Engineer: The binder covers a mostly helical surface on a DUF6377 domain-containing protein from an uncultured Prevotella species.

The target, possibly one domain of that protein: ALLRDEIAYHNSNFINVYQLVTKYIADVQAFKKSVFNLITSGKIDKARSELKSQSNAENYLQNFFVHFDKAFLASHPDFVERFNQLLKPECAIVPPADDRLTPELRIYALVSMGITDSVSIAEFLHYSPQTIYNYRLRVRHCACIPEKNFADAVAQMYADE

The starting 65-residue minibinder: PPFPRSDAQIDIEARALLAAFRQYGGDVARLDRQDIRLLRAARRLYSRNDPVKDEIDRILDEHDQ

This is the structural model for those sequences.
Amino acid sequence: ALLRDEIAYHNSNFINVYQLVTKYIADVQAFKKSVFNLITSGKIDKARSELKSQSNAENYLQNFFVHFDKAFLASHPDFVERFNQLLKPECAIVPPADDRLTPELRIYALVSMGITDSVSIAEFLHYSPQTIYNYRLRVRHCACIPEKNFADAVAQMYADE
Amino acid sequence: PPFPRSDAQIDIEARALLAAFRQYGGDVARLDRQDIRLLRAARRLYSRNDPVKDEIDRILDEHDQ
Repeated sequence: ALLRDEIAYHNSNFINVYQLVTKYIADVQAFKKSVFNLITSGKIDKARSELKSQSNAENYLQNFFVHFDKAFLASHPDFVERFNQLLKPECAIVPPADDRLTPELRIYALVSMGITDSVSIAEFLHYSPQTIYNYRLRVRHCACIPEKNFADAVAQMYADE
Repeated sequence: PPFPRSDAQIDIEARALLAAFRQYGGDVARLDRQDIRLLRAARRLYSRNDPVKDEIDRILDEHDQ
């Protein structure tokens, strides 16, 4: 909730992330209603099956990432290009599609929007602390600027705009 | 701000940072200011004889040079 508010305030063109969160909340409510209706209709086995399938946190998270990636890149179409300019050419990160990000690119997308706290990033992306610190140090290893300044450079990537 | 967190969370994060630090060359120049803040916060959680505290102290001593 707090991370959602911070993103919306930092970048007005990023209002789509707020809308994605509210859409996921609405989807959860619709899912609860569907399961309730199945139970009251006596379709307990089908309700159980839907709870097992639909309540899978991984499925909701992957849907969120699809929408996050698309919304962020629609607002920041040159992000990958700008980000790769901070890396040595042999380390350039190639996303799986024009409208998708990799896990490390999502971390730095949040940094570029001013969300630099590793705990906040980990909570937003549902990444483990080990994943966050591995990606951060690995990516900095490839920086073509001083490594201790890398995160600040990403955070300032859009400051003039 | 990154801290207020429980001591358990700070311990988990500091150990994760130190593991990544060792894996990627162990160079203090690669730690940014948030990494250093975490290590300073975590330092108090470990006893005098704990190797984790020794490692943190070496890192902070080098950083403060």

Analyst: Its first helix lies across the target from Val119 to Arg138, while the following loop and second helix bring charged residues near the target's Arg140. All structures and binding changes here are computed predictions, not observations.

Engineer: The first step combines Q9R, R33N and Q34V. What happens?

Analyst: The variant is expected to be a weaker binder. It gives up Arg33's salt bridge to target Asp152 and Gln34's hydrogen bond to the backbone of target Thr116. With no reliable pose, blame is hard to assign.

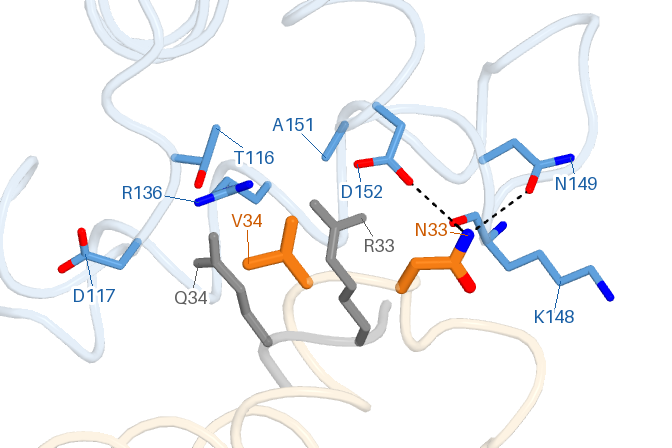
Q34V and R33N near target Thr116 and Asp152, with old side chains gray, new ones orange and target residues blue. The close-ups each come from a single predicted structure, whose polar contacts are dashed; the text counts only contacts that most of the models share.

Engineer: What about R5L, E13K and A16T in the first helix?

Analyst: Expect a much weaker binder, again of uncertain placement. Leucine cannot reproduce Arg5's salt bridge to target Asp117, and threonine may crowd target Pro129 and Gln130, where Ala16 fits.

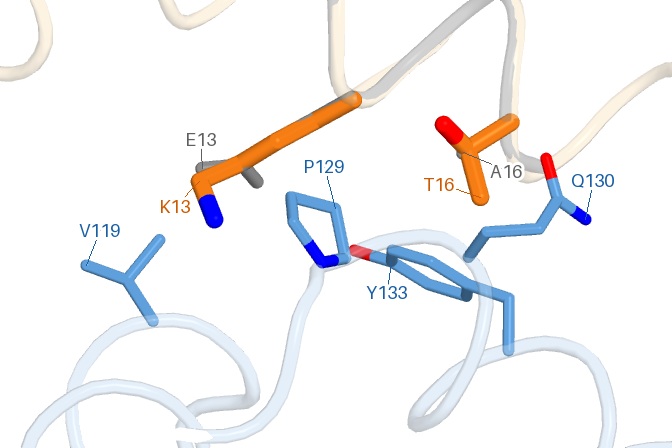
E13K and A16T overlaid on the parent's pose, near target Val119, Pro129 and Gln130.

Engineer: And E13V alone?

Analyst: That too is predicted to be a far weaker binder. Glu13 rests against target Val119, so valine seems a natural partner, but no dependable pose emerges. Branching so near the backbone may fit badly.

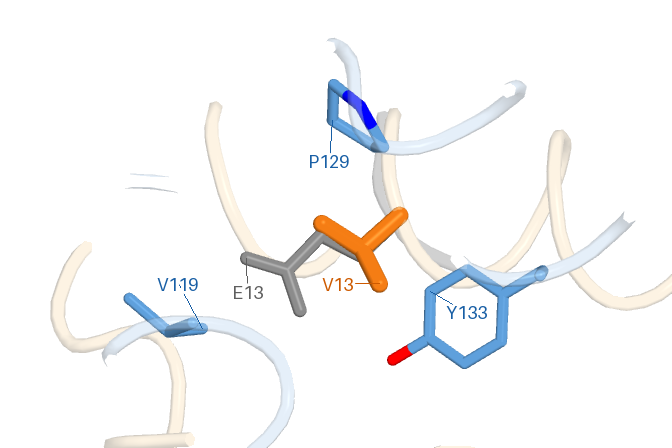
E13V overlaid on the parent's pose, near target Val119 and Tyr133.

Engineer: How do Q9R, Y24F and R30H fare?

Analyst: Together they are expected to make a stronger binder, which becomes the parent sequence. Arg9 forms a salt bridge with target Glu123, where glutamine had no lasting contact. Phe24 keeps tyrosine's packing on target Leu137 and Arg138, exchanging Asn134 for His141. In the loop, His30 hydrogen-bonds to target Glu147 in place of a salt bridge. The credit cannot be divided.

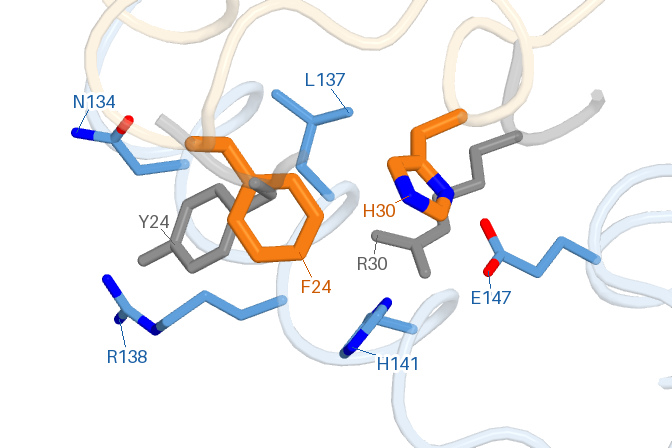
R30H and Y24F near target Leu137, Arg138, His141 and Glu147.

Engineer: Now R33N by itself, in the second helix?

Analyst: A stronger binder is predicted, and the mutation carries forward. Asn33 loses the salt bridge to target Asp152 and gains no steady partner, so the contacts don't explain the improvement.

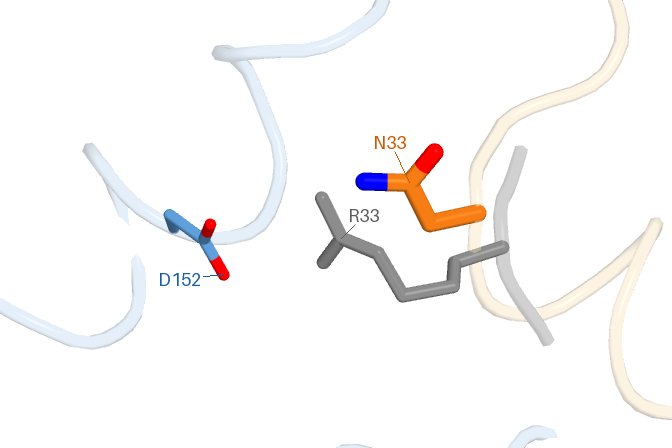
R33N near target Asp152.

Engineer: What do A20E, Q23V and D32Y do?

Analyst: They are expected to yield a far weaker binder, with no clear docking position. Ala20 nestles against target Tyr133 and Asn134, where glutamate may not fit, and tyrosine cannot replace Asp32's salt bridge to target Arg140.

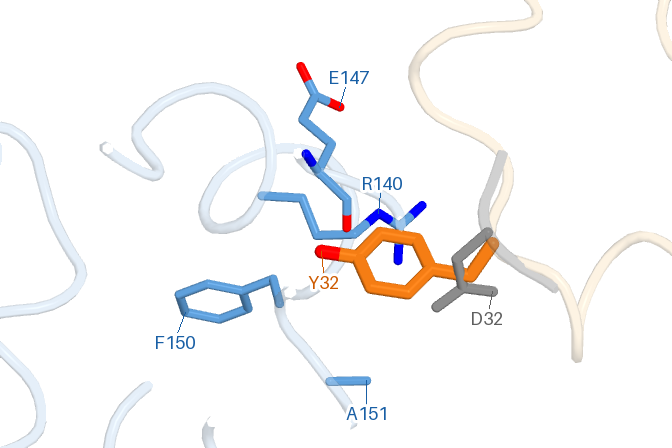
D32Y overlaid on the parent's pose, near target Arg140 and Glu147.

Engineer: Suppose the mutations are A20V, F24I and L31Y?

Analyst: The prediction is a much weaker binder whose pose is unresolved. Valine adds bulk at Ala20's site, while isoleucine lacks the ring Phe24 spreads over target Leu137, Arg138 and His141. Either could matter, as could enlarging Leu31 in the loop.

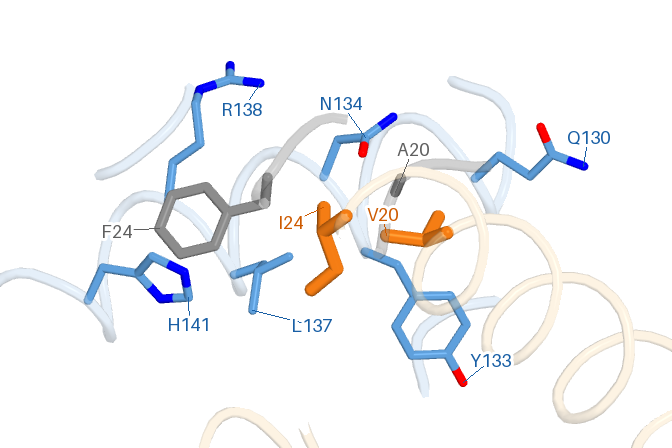
A20V and F24I near target Tyr133, Asn134, Leu137 and Arg138.

Engineer: And R5W with A20S?

Analyst: This pair is also expected to be a far weaker binder. Trp5 lies against target Asp117 and Val119 but loses the salt bridge. Ser20 trades alanine's packing for a hydrogen bond to target Asn134, which may not repay the cost of burying a hydroxyl.

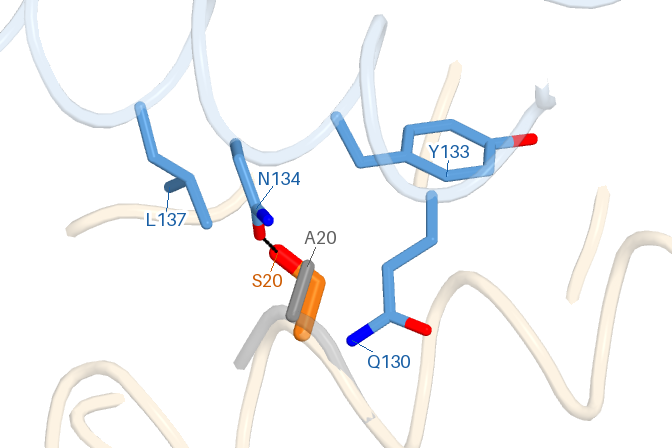
A20S near target Tyr133 and Asn134.

Engineer: What comes of I10L and E13G?

Analyst: The result is expected to be a much stronger binder, and is the new parent sequence. Position 10 stays clear of the target, while Gly13 only grazes target Val119 and Tyr133. Given valine's earlier result, removing the side chain may let the helix settle closer, though leucine's share is unknown.

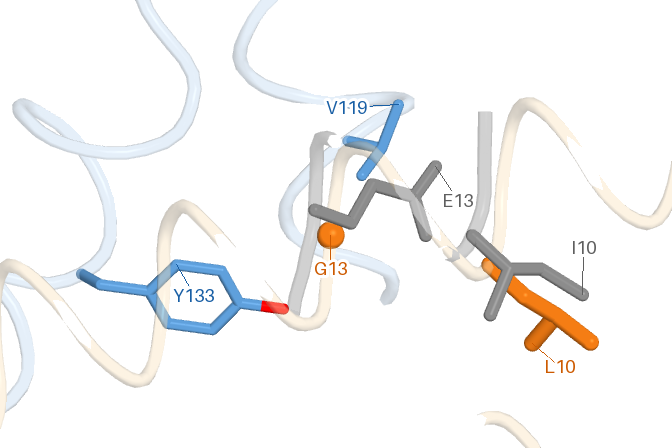
E13G and I10L near target Val119 and Tyr133.

Engineer: Next, R9E, H30L and D32S?

Analyst: A far weaker binder is expected, without a trustworthy pose. In the parent sequence, Arg9 now pairs with target Asp117 and Glu123, which would probably repel glutamate. His30's hydrogen bond to target Glu147 and Asp32's salt bridge to target Arg140 are also forfeited.

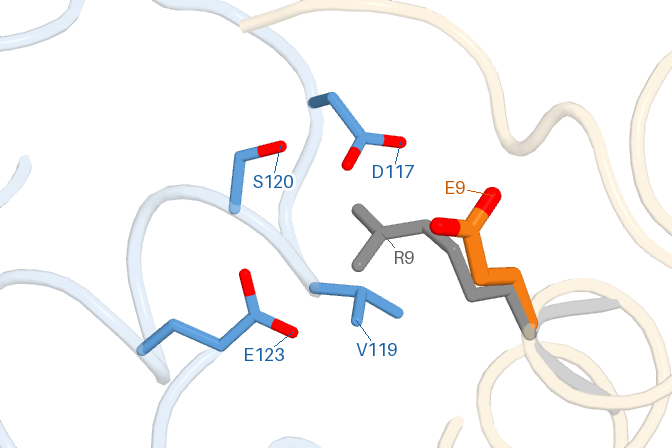
R9E overlaid on the parent's pose, near target Asp117 and Glu123.

Engineer: What about just A29L, in the loop?

Analyst: That alone is predicted to make a much weaker binder. Ala29 merely brushes target Glu147 and Lys148. Leucine might crowd the site or disturb the loop, but the variant's placement is too uncertain to tell.

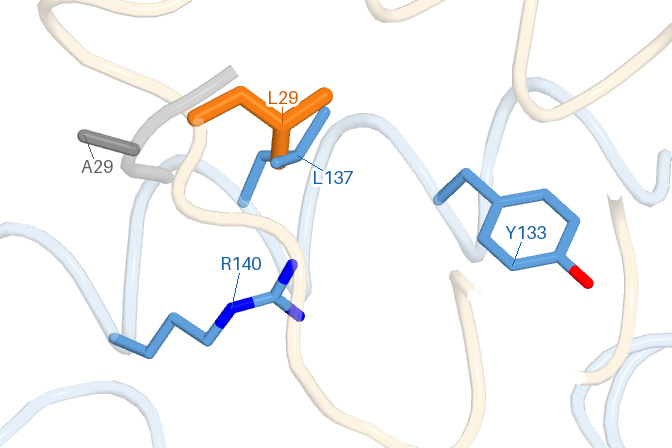
A29L overlaid on the parent's pose, with target Tyr133, Leu137 and Arg140.

Engineer: And R9K?

Analyst: It is expected to be about as strong a binder, so the parent sequence stays. Lysine retains the salt bridge to target Asp117, the packing on Val119 and the hydrogen bond to Ser120. It loses target Glu123, suggesting that this link is dispensable.

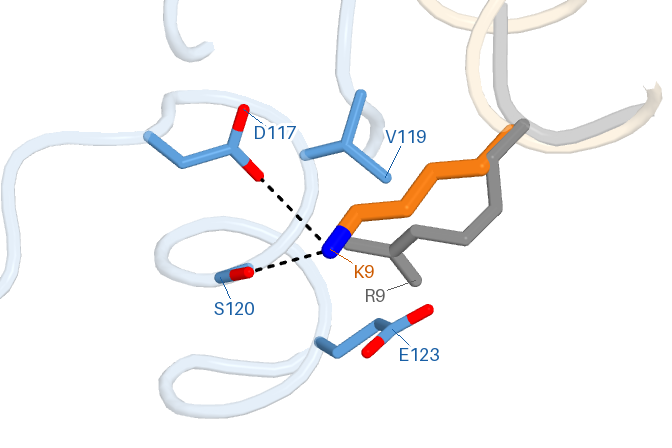
R9K near target Asp117, Val119, Ser120 and Glu123.

Engineer: How about A16V and L17I, midway along the first helix?

Analyst: Expect a far weaker binder. Val16 still meets target Pro129, Gln130 and Tyr133, and Ile17 still meets that tyrosine. However, binder Ala19 and Gln23 lose target Gln130, and binder Ala20 loses target Asn134. The branched side chains may displace the helix, and new contacts elsewhere apparently don't compensate.

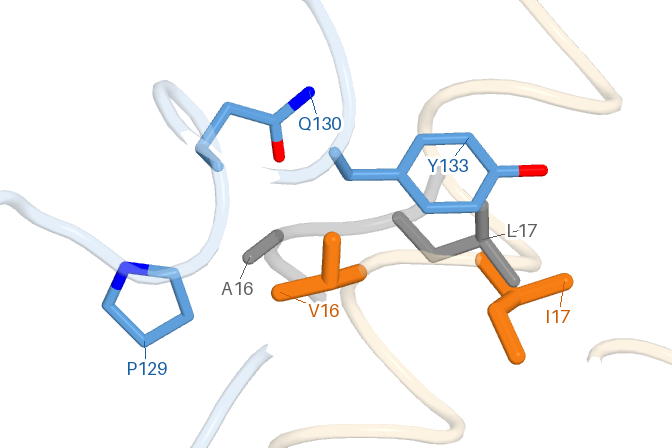
A16V and L17I near target Pro129, Gln130 and Tyr133.

Engineer: What follows from R9I, F21V and Q34N?

Analyst: The variant is modelled as a much weaker binder, and it docks differently. Ile9 leaves the acidic patch for target Phe68, Phe72 and Leu110, while Asn34 lies against target Glu123 rather than Thr116. Losing the charge at position 9 may unseat the binder, though no mutation is isolated.

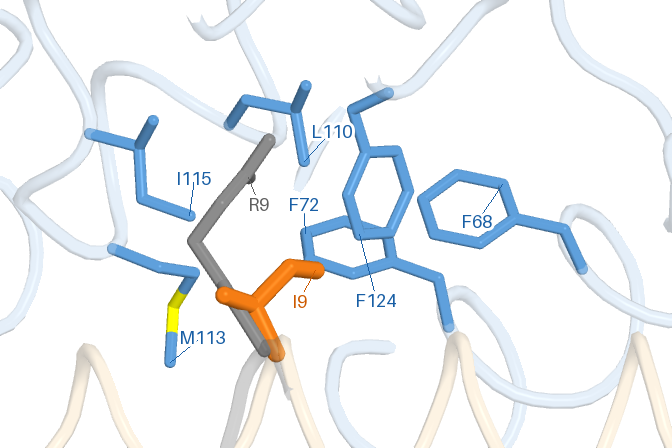
R9I with the parent overlaid on the variant's pose, near target Phe68, Phe72 and Leu110.

Engineer: And R9Q with Q34V?

Analyst: A much weaker binder is the expectation. Gln9 hydrogen-bonds to target Glu123 but makes no salt bridge, and binder Arg5 takes over target Asp117. Val34 touches target Thr116 but cannot hydrogen-bond through its side chain. Binder Ala19, Ala20 and Phe24 also lose some packing.

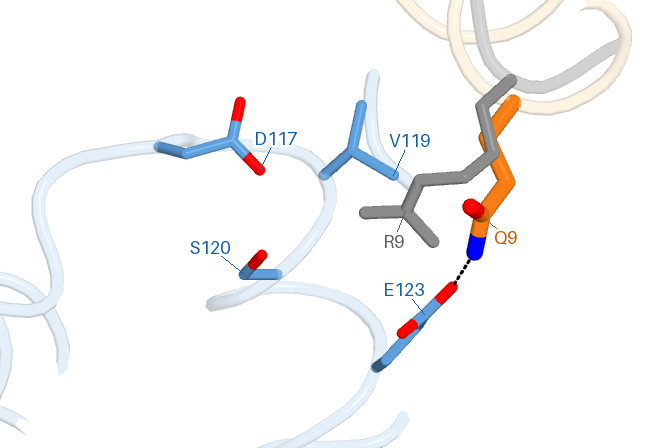
R9Q near target Asp117 and Glu123.

Engineer: What about A29V, L31M and L38A?

Analyst: These are predicted to give a far weaker binder that cannot be placed reliably. Position 29 grows again, and methionine might shift the loop where Leu31's backbone hydrogen-bonds to target Lys148. Leu38 hardly reaches target Tyr133 but may support the binder's fold.

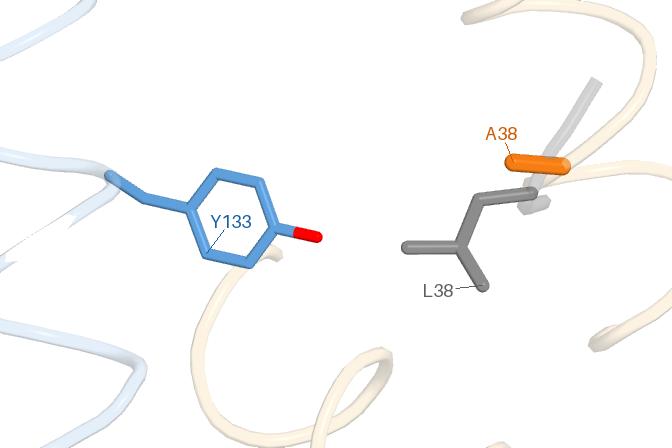
L38A overlaid on the parent's pose, near target Tyr133.

Engineer: Which design comes out best overall?

Analyst: The one carrying Q9R, I10L, E13G, Y24F, R30H and R33N. It has a confidently modelled interface and is expected to be a much stronger binder than the start.

Its sequence: PPFPRSDARLDIGARALLAAFRQFGGDVAHLDNQDIRLLRAARRLYSRNDPVKDEIDRILDEHDQ

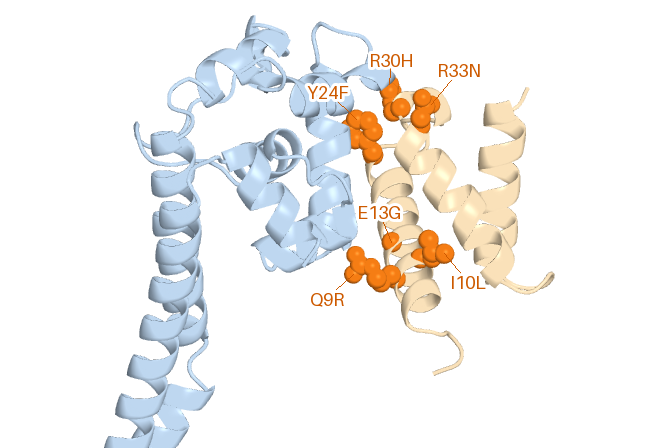
The final complex, with the target pale blue, the binder pale orange and side chains that differ from the start as orange spheres.

Engineer: So what does this target want from a binder?

Analyst: The predictions favor arginine or lysine at binder position 9, facing the target's acidic patch at Asp117. Along the first helix they favor Gly13, Ala16, Leu17 and Ala20 around target Tyr133, then Phe24 over target Leu137 and Arg138. Beyond that, the favored design keeps Ala29 small, pairs His30 with target Glu147, sets Asp32 and Asp35 against target Arg140, and offers Gln34 to the backbone of target Thr116. Asparagine is preferred to arginine at binder position 33.

They argue against valine at binder position 13 and leucine at 29. Less certainly, since those mutations came in groups, avoid enlarging the binder's Ala16 or Ala20, or removing its positive charge at position 9.